Side-chain replacements in a minibinder against a NIPSNAP protein

The target, a NIPSNAP domain-containing protein from Staphylococcaceae: MRVELTKFRVKPGKSERVDEWFEYMHNHMDDVLLGLEGEKMYVETIFRERFDNREYLYWYSVQDDDNPEAIEDAYIDQKHIDFMNECIDKTFRPDDMEAEVMMMPEKVRDVMK

The starting design, a 66-residue minibinder: EEKVSREDQLKALPLIKKLIKRNPRRAKILFKLYQIDVPEDDEELERLFEEGKKFIEKVAEEAKNQ

This is the structural model for those sequences.
Amino acid sequence: MRVELTKFRVKPGKSERVDEWFEYMHNHMDDVLLGLEGEKMYVETIFRERFDNREYLYWYSVQDDDNPEAIEDAYIDQKHIDFMNECIDKTFRPDDMEAEVMMMPEKVRDVMK
Amino acid sequence: EEKVSREDQLKALPLIKKLIKRNPRRAKILFKLYQIDVPEDDEELERLFEEGKKFIEKVAEEAKNQ
Repeated sequence: MRVELTKFRVKPGKSERVDEWFEYMHNHMDDVLLGLEGEKMYVETIFRERFDNREYLYWYSVQDDDNPEAIEDAYIDQKHIDFMNECIDKTFRPDDMEAEVMMMPEKVRDVMK
Repeated sequence: EEKVSREDQLKALPLIKKLIKRNPRRAKILFKLYQIDVPEDDEELERLFEEGKKFIEKVAEEAKNQ
């Protein structure tokens, strides 16, 4: 099981556009889930934090240990990219957080295959 | 469409290098988001990642001198 957590910063003034982005995903969940299946992505969750007058997004995922497909084969929804271009502050150095402990009951792990 | 500066592109490369085998979809998204052309050749790709590493080291060195 691979767990990833990537931190992004939202551009000043783009909080409402982020709301629209998340509404778009809710309204197109079938397409979102289809993309996750192709990558053996079991869980993908986006958290939004408001801290110290800035907004941050945390992109959390749980994925199978199988070798992922090559980068050129990965599917990307262009509408999703368009929202990210409008909302994500590209001057903020993106970084990944290390998973220290993953606590997953065997019963849950057994259905993630 | 606002162009991403080379400096901001270089700052993203350490994360992309970390993700390229672990989460290639996320790596691909980051390449697109930061407007970084993906080299087809593995040697060119490695040179690109090395350029990003050197830039981060240079920025860190300059910060120590402030």

The target's site combines a sheet bearing E4, T6, F8, E44, W59 and S61, a nonpolar patch running from I71 through I76 and I81 to M84, and a stretch from K90 to D96. The binder's first helix lies along that stretch, and its second meets the sheet and the patch. All structures and binding outcomes here are computed, not measured. Every replacement is in the binder, and each variant is made from and compared with the working design, the best so far.

What does L15K + R25D + I29A + L33K do to the starting design? It is predicted to be severely damaging, and the model cannot place the variant reliably. In the first helix, L15 touched target P94, D95 and D96. In the second, R25 paired with target E44, while I29 and L33 covered nonpolar residues including M84. Reversing a paired charge and stripping hydrophobic cover could each be costly.

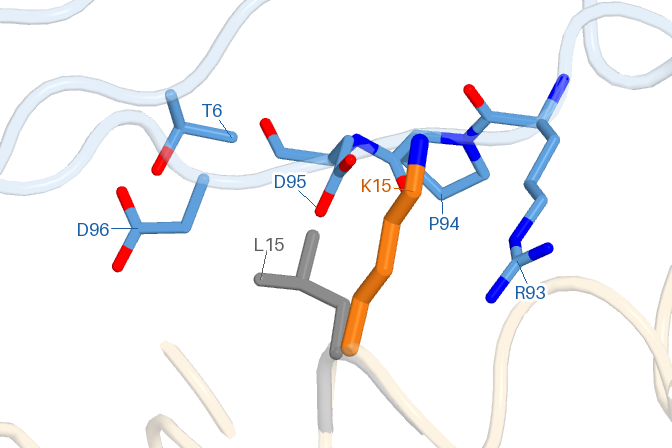
L15K near target P94, D95 and D96, with the variant laid onto the earlier pose, the old side chain gray, the new one orange and target residues blue. Here and below, any dashes link polar atoms that lie close in one sampled model; the text goes by what most predictions agree on, which may be fewer bonds.

How does K28A fare on its own? Computed binding goes down. From the second helix, K28 lay against target I71, A74 and I76 and hydrogen-bonded to the backbone of E72 and A74. Alanine only grazes this loop. Lysine probably suits it by offering both a long nonpolar stem and an amine for backbone carbonyls.

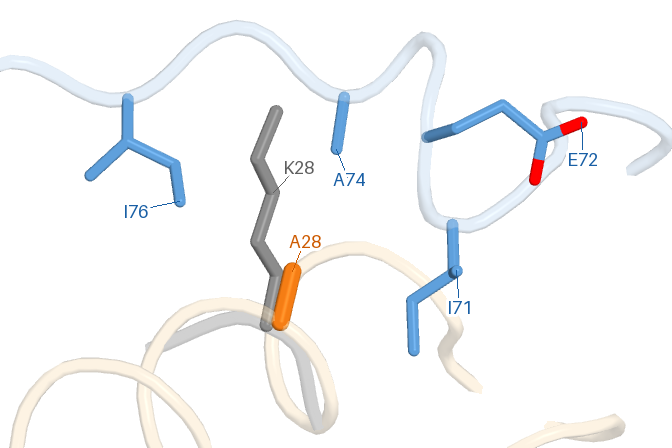
K28A beside target I71, E72, A74 and I76.

What follows from V4T + K18A + L19Y + R26Y? The modelled interaction gets much weaker, leaving no dependable pose. V4, in the opening loop, touched target K90, and K18 in the first helix formed salt bridges with target D96 and E98. R26 in the second helix paired with target E44 and hydrogen-bonded to T6, S61 and the W59 backbone. Those ion pairs are no longer possible, and tyrosines at 19 and 26 may crowd the sheet.

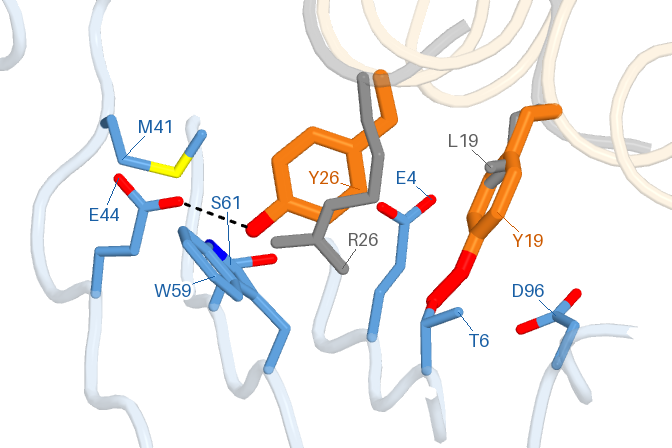
R26Y and L19Y near target E4, E44, W59 and D96.

Where does L15I + K21T + R22I + N23Y lead? This variant is far less likely to bind, by the model. At the end of the first helix, R22 had a salt bridge with target E4 and a backbone hydrogen bond to R2. I22 merely touches R2. I15 loses target D95, and T21 makes no lasting contact. Y23, in the turn, gains contact with target R2, E4 and Q63, apparently too little to compensate.

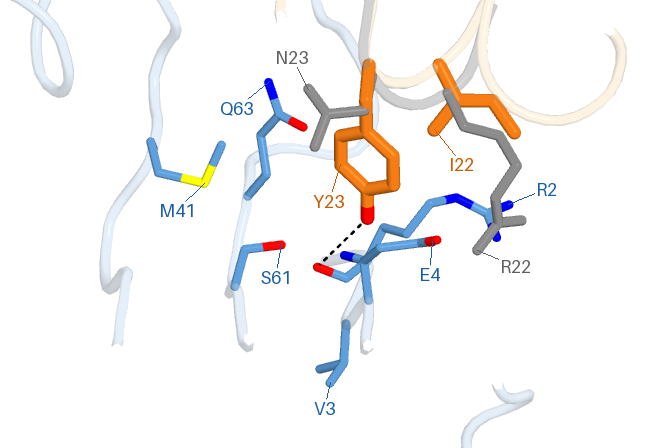
N23Y and R22I near target R2, E4 and Q63.

What happens with V4E + I20V + R22Q + K28Y? Computed binding falls sharply, and the binder's position becomes uncertain. Glutamine cannot reproduce R22's salt bridge with target E4, and tyrosine lacks the flexible amine that K28 offered the target's loop. These are plausible causes, though the replacements at V4, beside target K90, and I20, near target I71, may contribute.

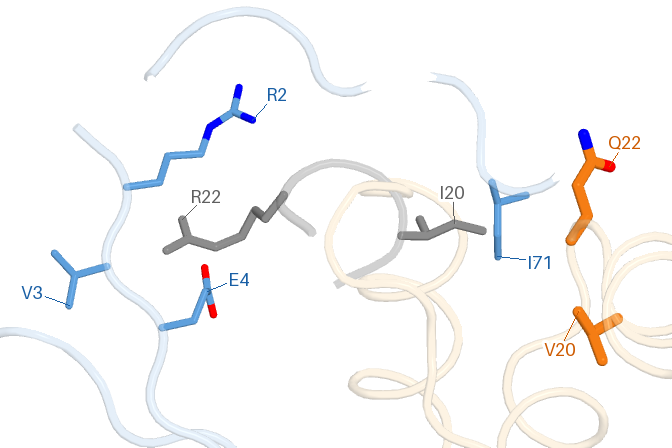
R22Q and I20V near target R2, E4 and I71, with the variant laid onto the earlier pose.

What is the effect of V38I alone? It is predicted to be advantageous, and this variant becomes the working design. V38, in a loop after the second helix, had no consistent target contact, whereas the longer isoleucine just reaches target I71. It may extend the nonpolar surface there, but so light a touch does not fully explain the gain.

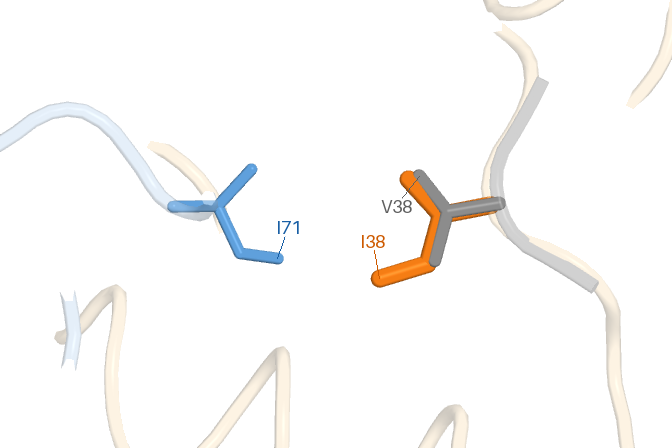
V38I near target I71.

How does the working design respond to A12Y + L15A + N23D + K28L? The set is predicted to destabilize the complex greatly, and no reliable arrangement emerges. A12 in the first helix sat against target P94, where tyrosine may not fit, and L15 lay next to it. N23 hydrogen-bonded to target S61, and aspartate brings negative charge toward an acidic sheet. Leucine at 28 cannot supply lysine's hydrogen bonds.

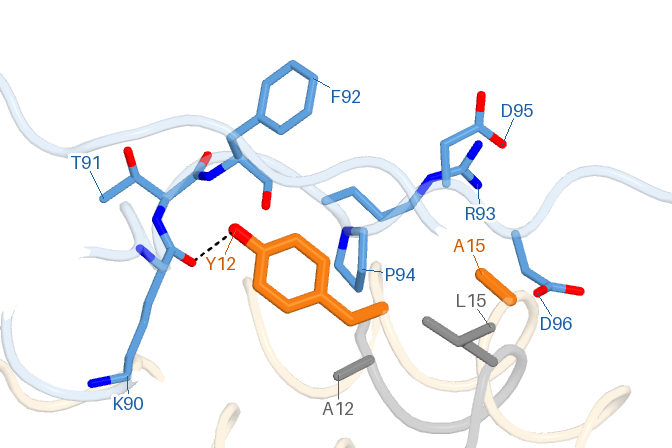
A12Y and L15A along target K90 to D96.

What comes of L19E + K28Q + F31N + K32R? The modelled interaction gets weaker. L19 rested against target E4, and glutamate now puts like charge near both E4 and D96. In the second helix, Q28 loses the backbone hydrogen bonds and N31 gives up phenylalanine's contact with target I71. R32 gains a hydrogen bond to target Q78 but leaves I81. Repulsion and lost nonpolar contact probably outweigh the new bonds.

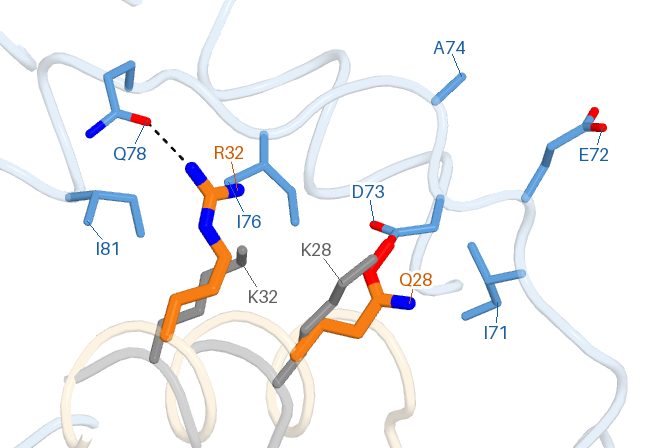
K28Q and K32R near target I71, I76, Q78 and I81.

What does R26L do by itself? Computed binding goes down. Arginine's salt bridge with target E44 and its hydrogen bonds to T6, S61 and W59 disappear, and leucine only brushes T6 and F8. The short, branched side chain seems to surrender the polar network without making close nonpolar contact in exchange.

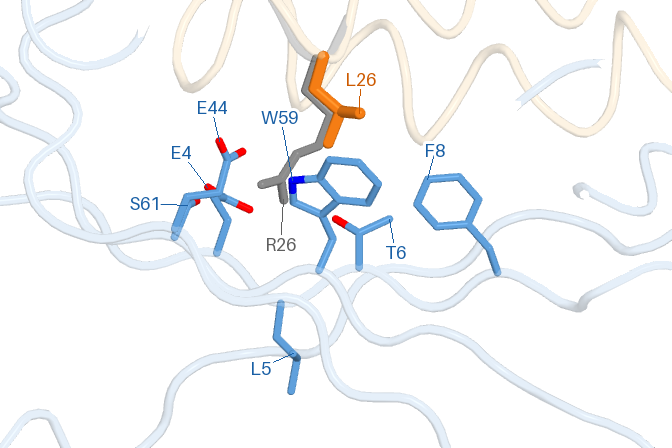
R26L among target T6, F8, E44, W59 and S61.

How does D8A + A12L + K18R + R26H compare? The model rates it less likely to bind. H26 touches target T6 but makes none of arginine's polar bonds. In the first helix, A8 loses target T91 and L12 still meets P94. R18 forms a salt bridge with target D96 but also approaches the like-charged R93. The losses at 26 are a likely cause, though not an isolated one.

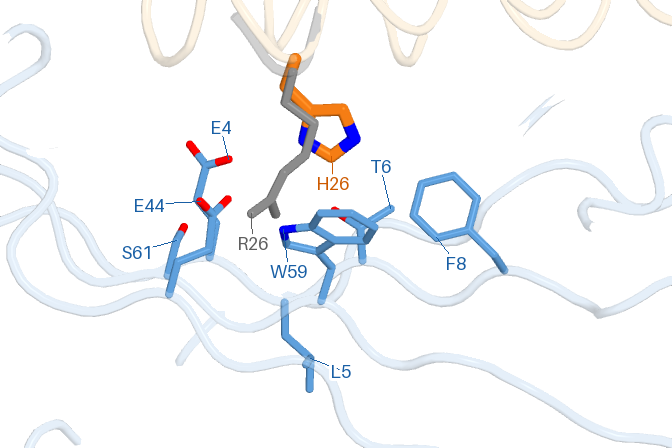
R26H among target T6, E44, W59 and S61.

What results from R22L + N23T + R26Q + K28E? The combination is predicted to be highly damaging, with no trustworthy pose. It removes the binder's positive charges that met target E4, E44 and the backbone around A74, and alters N23, the partner of target S61. Adding a glutamate near so acidic a surface probably compounds the losses.

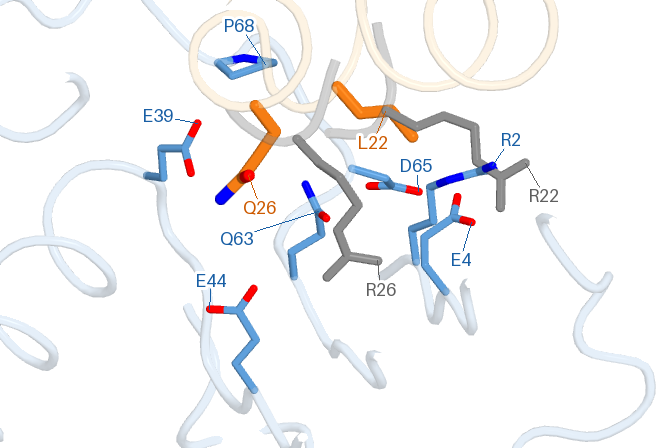
R26Q and R22L near target R2, E4, E39 and E44.

What about D8S + K21E + A27M + K28R? Computed binding drops. R28 keeps the positive charge but forms a salt bridge with target E39, abandoning lysine's contacts with the I71 to I76 loop. Its neighbor M27 finds no lasting partner. S8 gains a hydrogen bond to the target's K90 backbone, while E21 loses the backbone bond to target R2. Charge alone seems insufficient at 28.

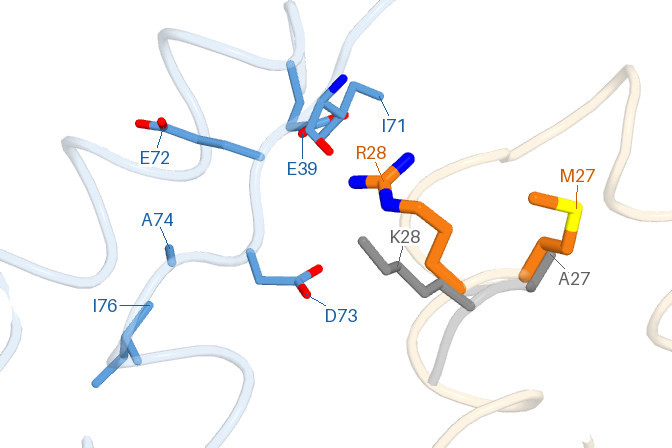
K28R and A27M near target E39, I71, A74 and I76.

How does E1Q + L15A + K32E + I56V turn out? The set is predicted to stabilize the complex and is carried forward into the working design. Terminal Q1 now lightly touches target N85. A15 retains only P94 of leucine's target contacts, E32 keeps I81 but loses I76, and V56 in the third helix still meets target R93. Meanwhile, binder K18 gains a hydrogen bond to the target's D96 backbone, and L19 gains contact with D96. A smaller residue at 15 may let the helix settle closer, but L15A also appeared in an earlier losing variant and cannot take the credit alone.

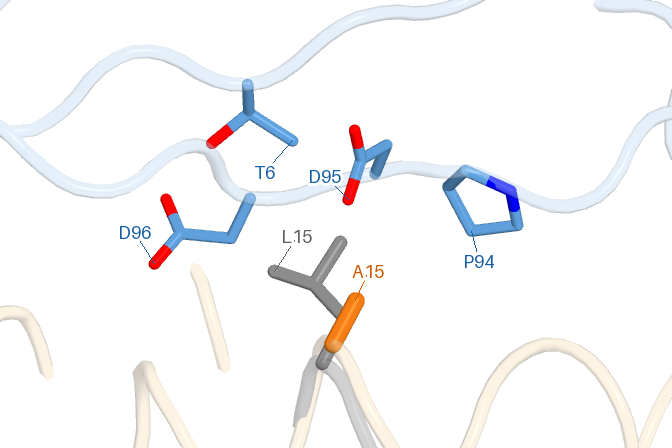
L15A beside target P94, D95 and D96.

What is the outcome of D8Y + K11Q + R26M + A60D? The modelled interaction gets stronger, making this the working design. M26 gives up arginine's polar network but lies against target F8 and W59. Flexible, unbranched methionine may fit these rings better than leucine did. Y8 keeps contact with target K90 and T91. Q11 in the first helix hydrogen-bonds to target R93, and D60 in the third forms a salt bridge with it, where alanine had no contact. Removing a positive charge and adding a negative one should suit R93, so M26 may be helpful or simply offset by its companions.

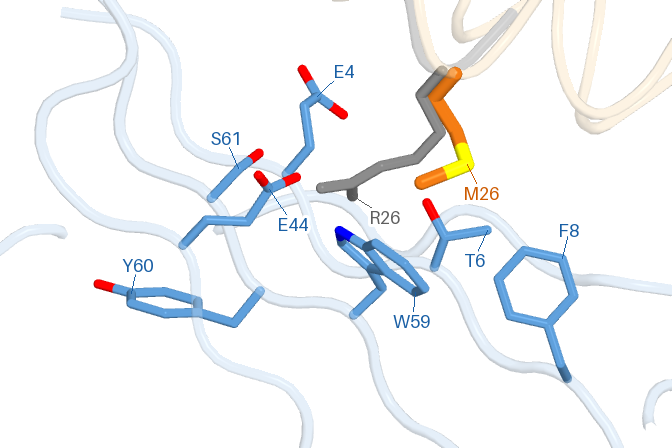
R26M among target F8, E44, W59 and S61.

Where does K18F + R22Y + E32L + D60F leave the design? Computed binding goes down steeply. F18 still touches target D96 but loses the backbone hydrogen bond. Y22 meets target R2 and D65 without arginine's salt bridge to E4, and L32 only skims I76. F60 leaves target R93, and Q11's hydrogen bond to R93 also goes. Aromatic rings appear to be poor substitutes for these charged partners.

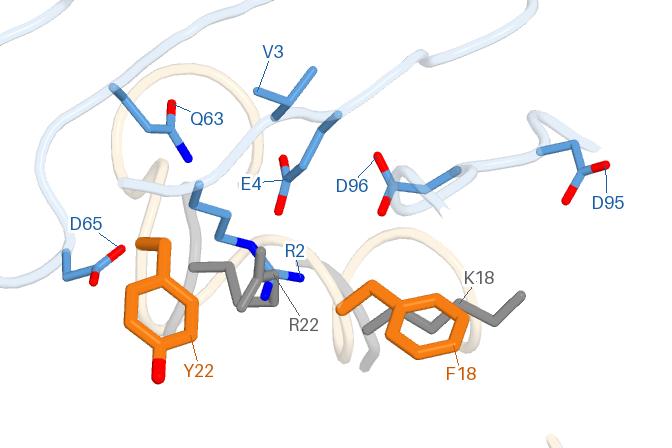
R22Y and K18F near target R2, E4, D65 and D96.

What does V4A + A12L + K18M + L19V bring? It is much less likely to bind, by the model, which finds no convincing placement. Methionine cannot make K18's hydrogen bond to target D96. Shorter residues at 4 and 19 may withdraw from target K90 and from E4 and D96 respectively, while leucine at 12 may crowd P94. Their separate effects are unknown.

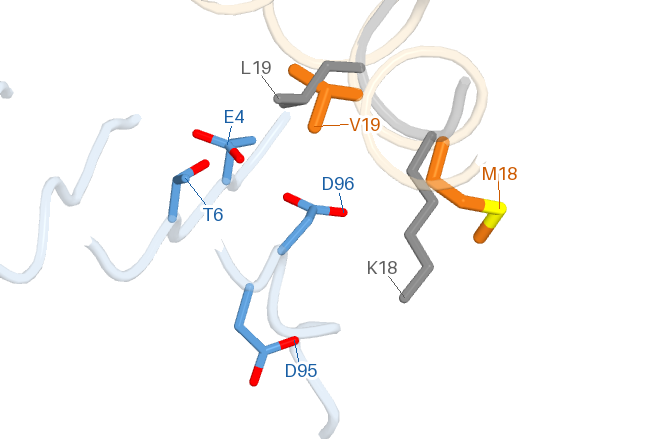
L19V and K18M near target E4 and D96.

How does Y8R + A15N + A27G + K28A fare? The set is predicted to destabilize the complex severely. N15 adds a hydrogen bond to the target's D96 backbone, but R8 loses target K90, A28 loses A74 and its hydrogen bond, and Q11 separates from target R93. G27 still grazes target I71, though glycine may loosen the second helix. K28A was already unfavorable alone and probably contributes.

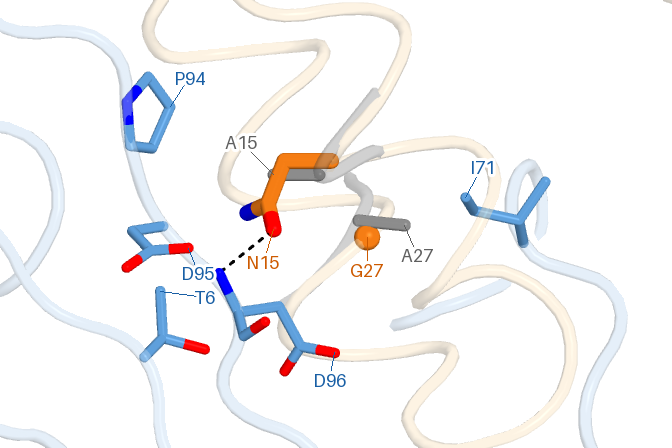
A15N and A27G near target I71, P94, D95 and D96.

The best design overall carries E1Q + D8Y + K11Q + L15A + R26M + K32E + V38I + I56V + A60D. Its predicted binding is far better than the starting design's, and its interface is modelled with confidence.

Its sequence is: QEKVSREYQLQALPAIKKLIKRNPRMAKILFELYQIDIPEDDEELERLFEEGKKFVEKVDEEAKNQ

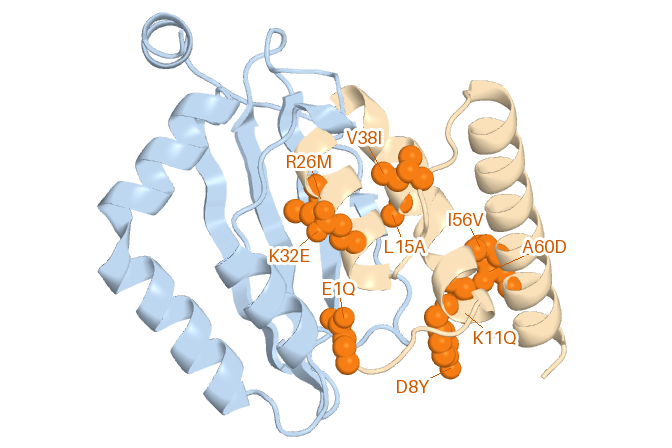
The final complex, with the target pale blue, the binder pale orange and side chains that differ from the start shown as orange spheres.

For this target, the predictions favor a binder with a hydrophobic second helix flanked by well-placed charges. Binder I29, F31 and L33 cover the patch from target I71 to M84, with I38 at its edge, while L30 and M26 meet target F8. Position 26 works with arginine's polar network or, in the final combination, methionine against the aromatic rings. Lysine is favored at 28, where its stem and amine both engage the target's loop.

The target's acidic residues call for binder K18 at D96, R22 at E4 and R25 at E44, while target R93 is well served by polar Q11 and acidic D60. Alanines at 12 and 15 fit against target P94, and Y8 and Y34 lie against K90. Apart from positions 26, 28 and 38, this advice rests on modelled contacts and grouped replacements. The predictions argue against leucine at 26, giving up K28, neutralizing K18 or R22, adding bulk at 12, and placing an acid at 19, close to target E4 and D96.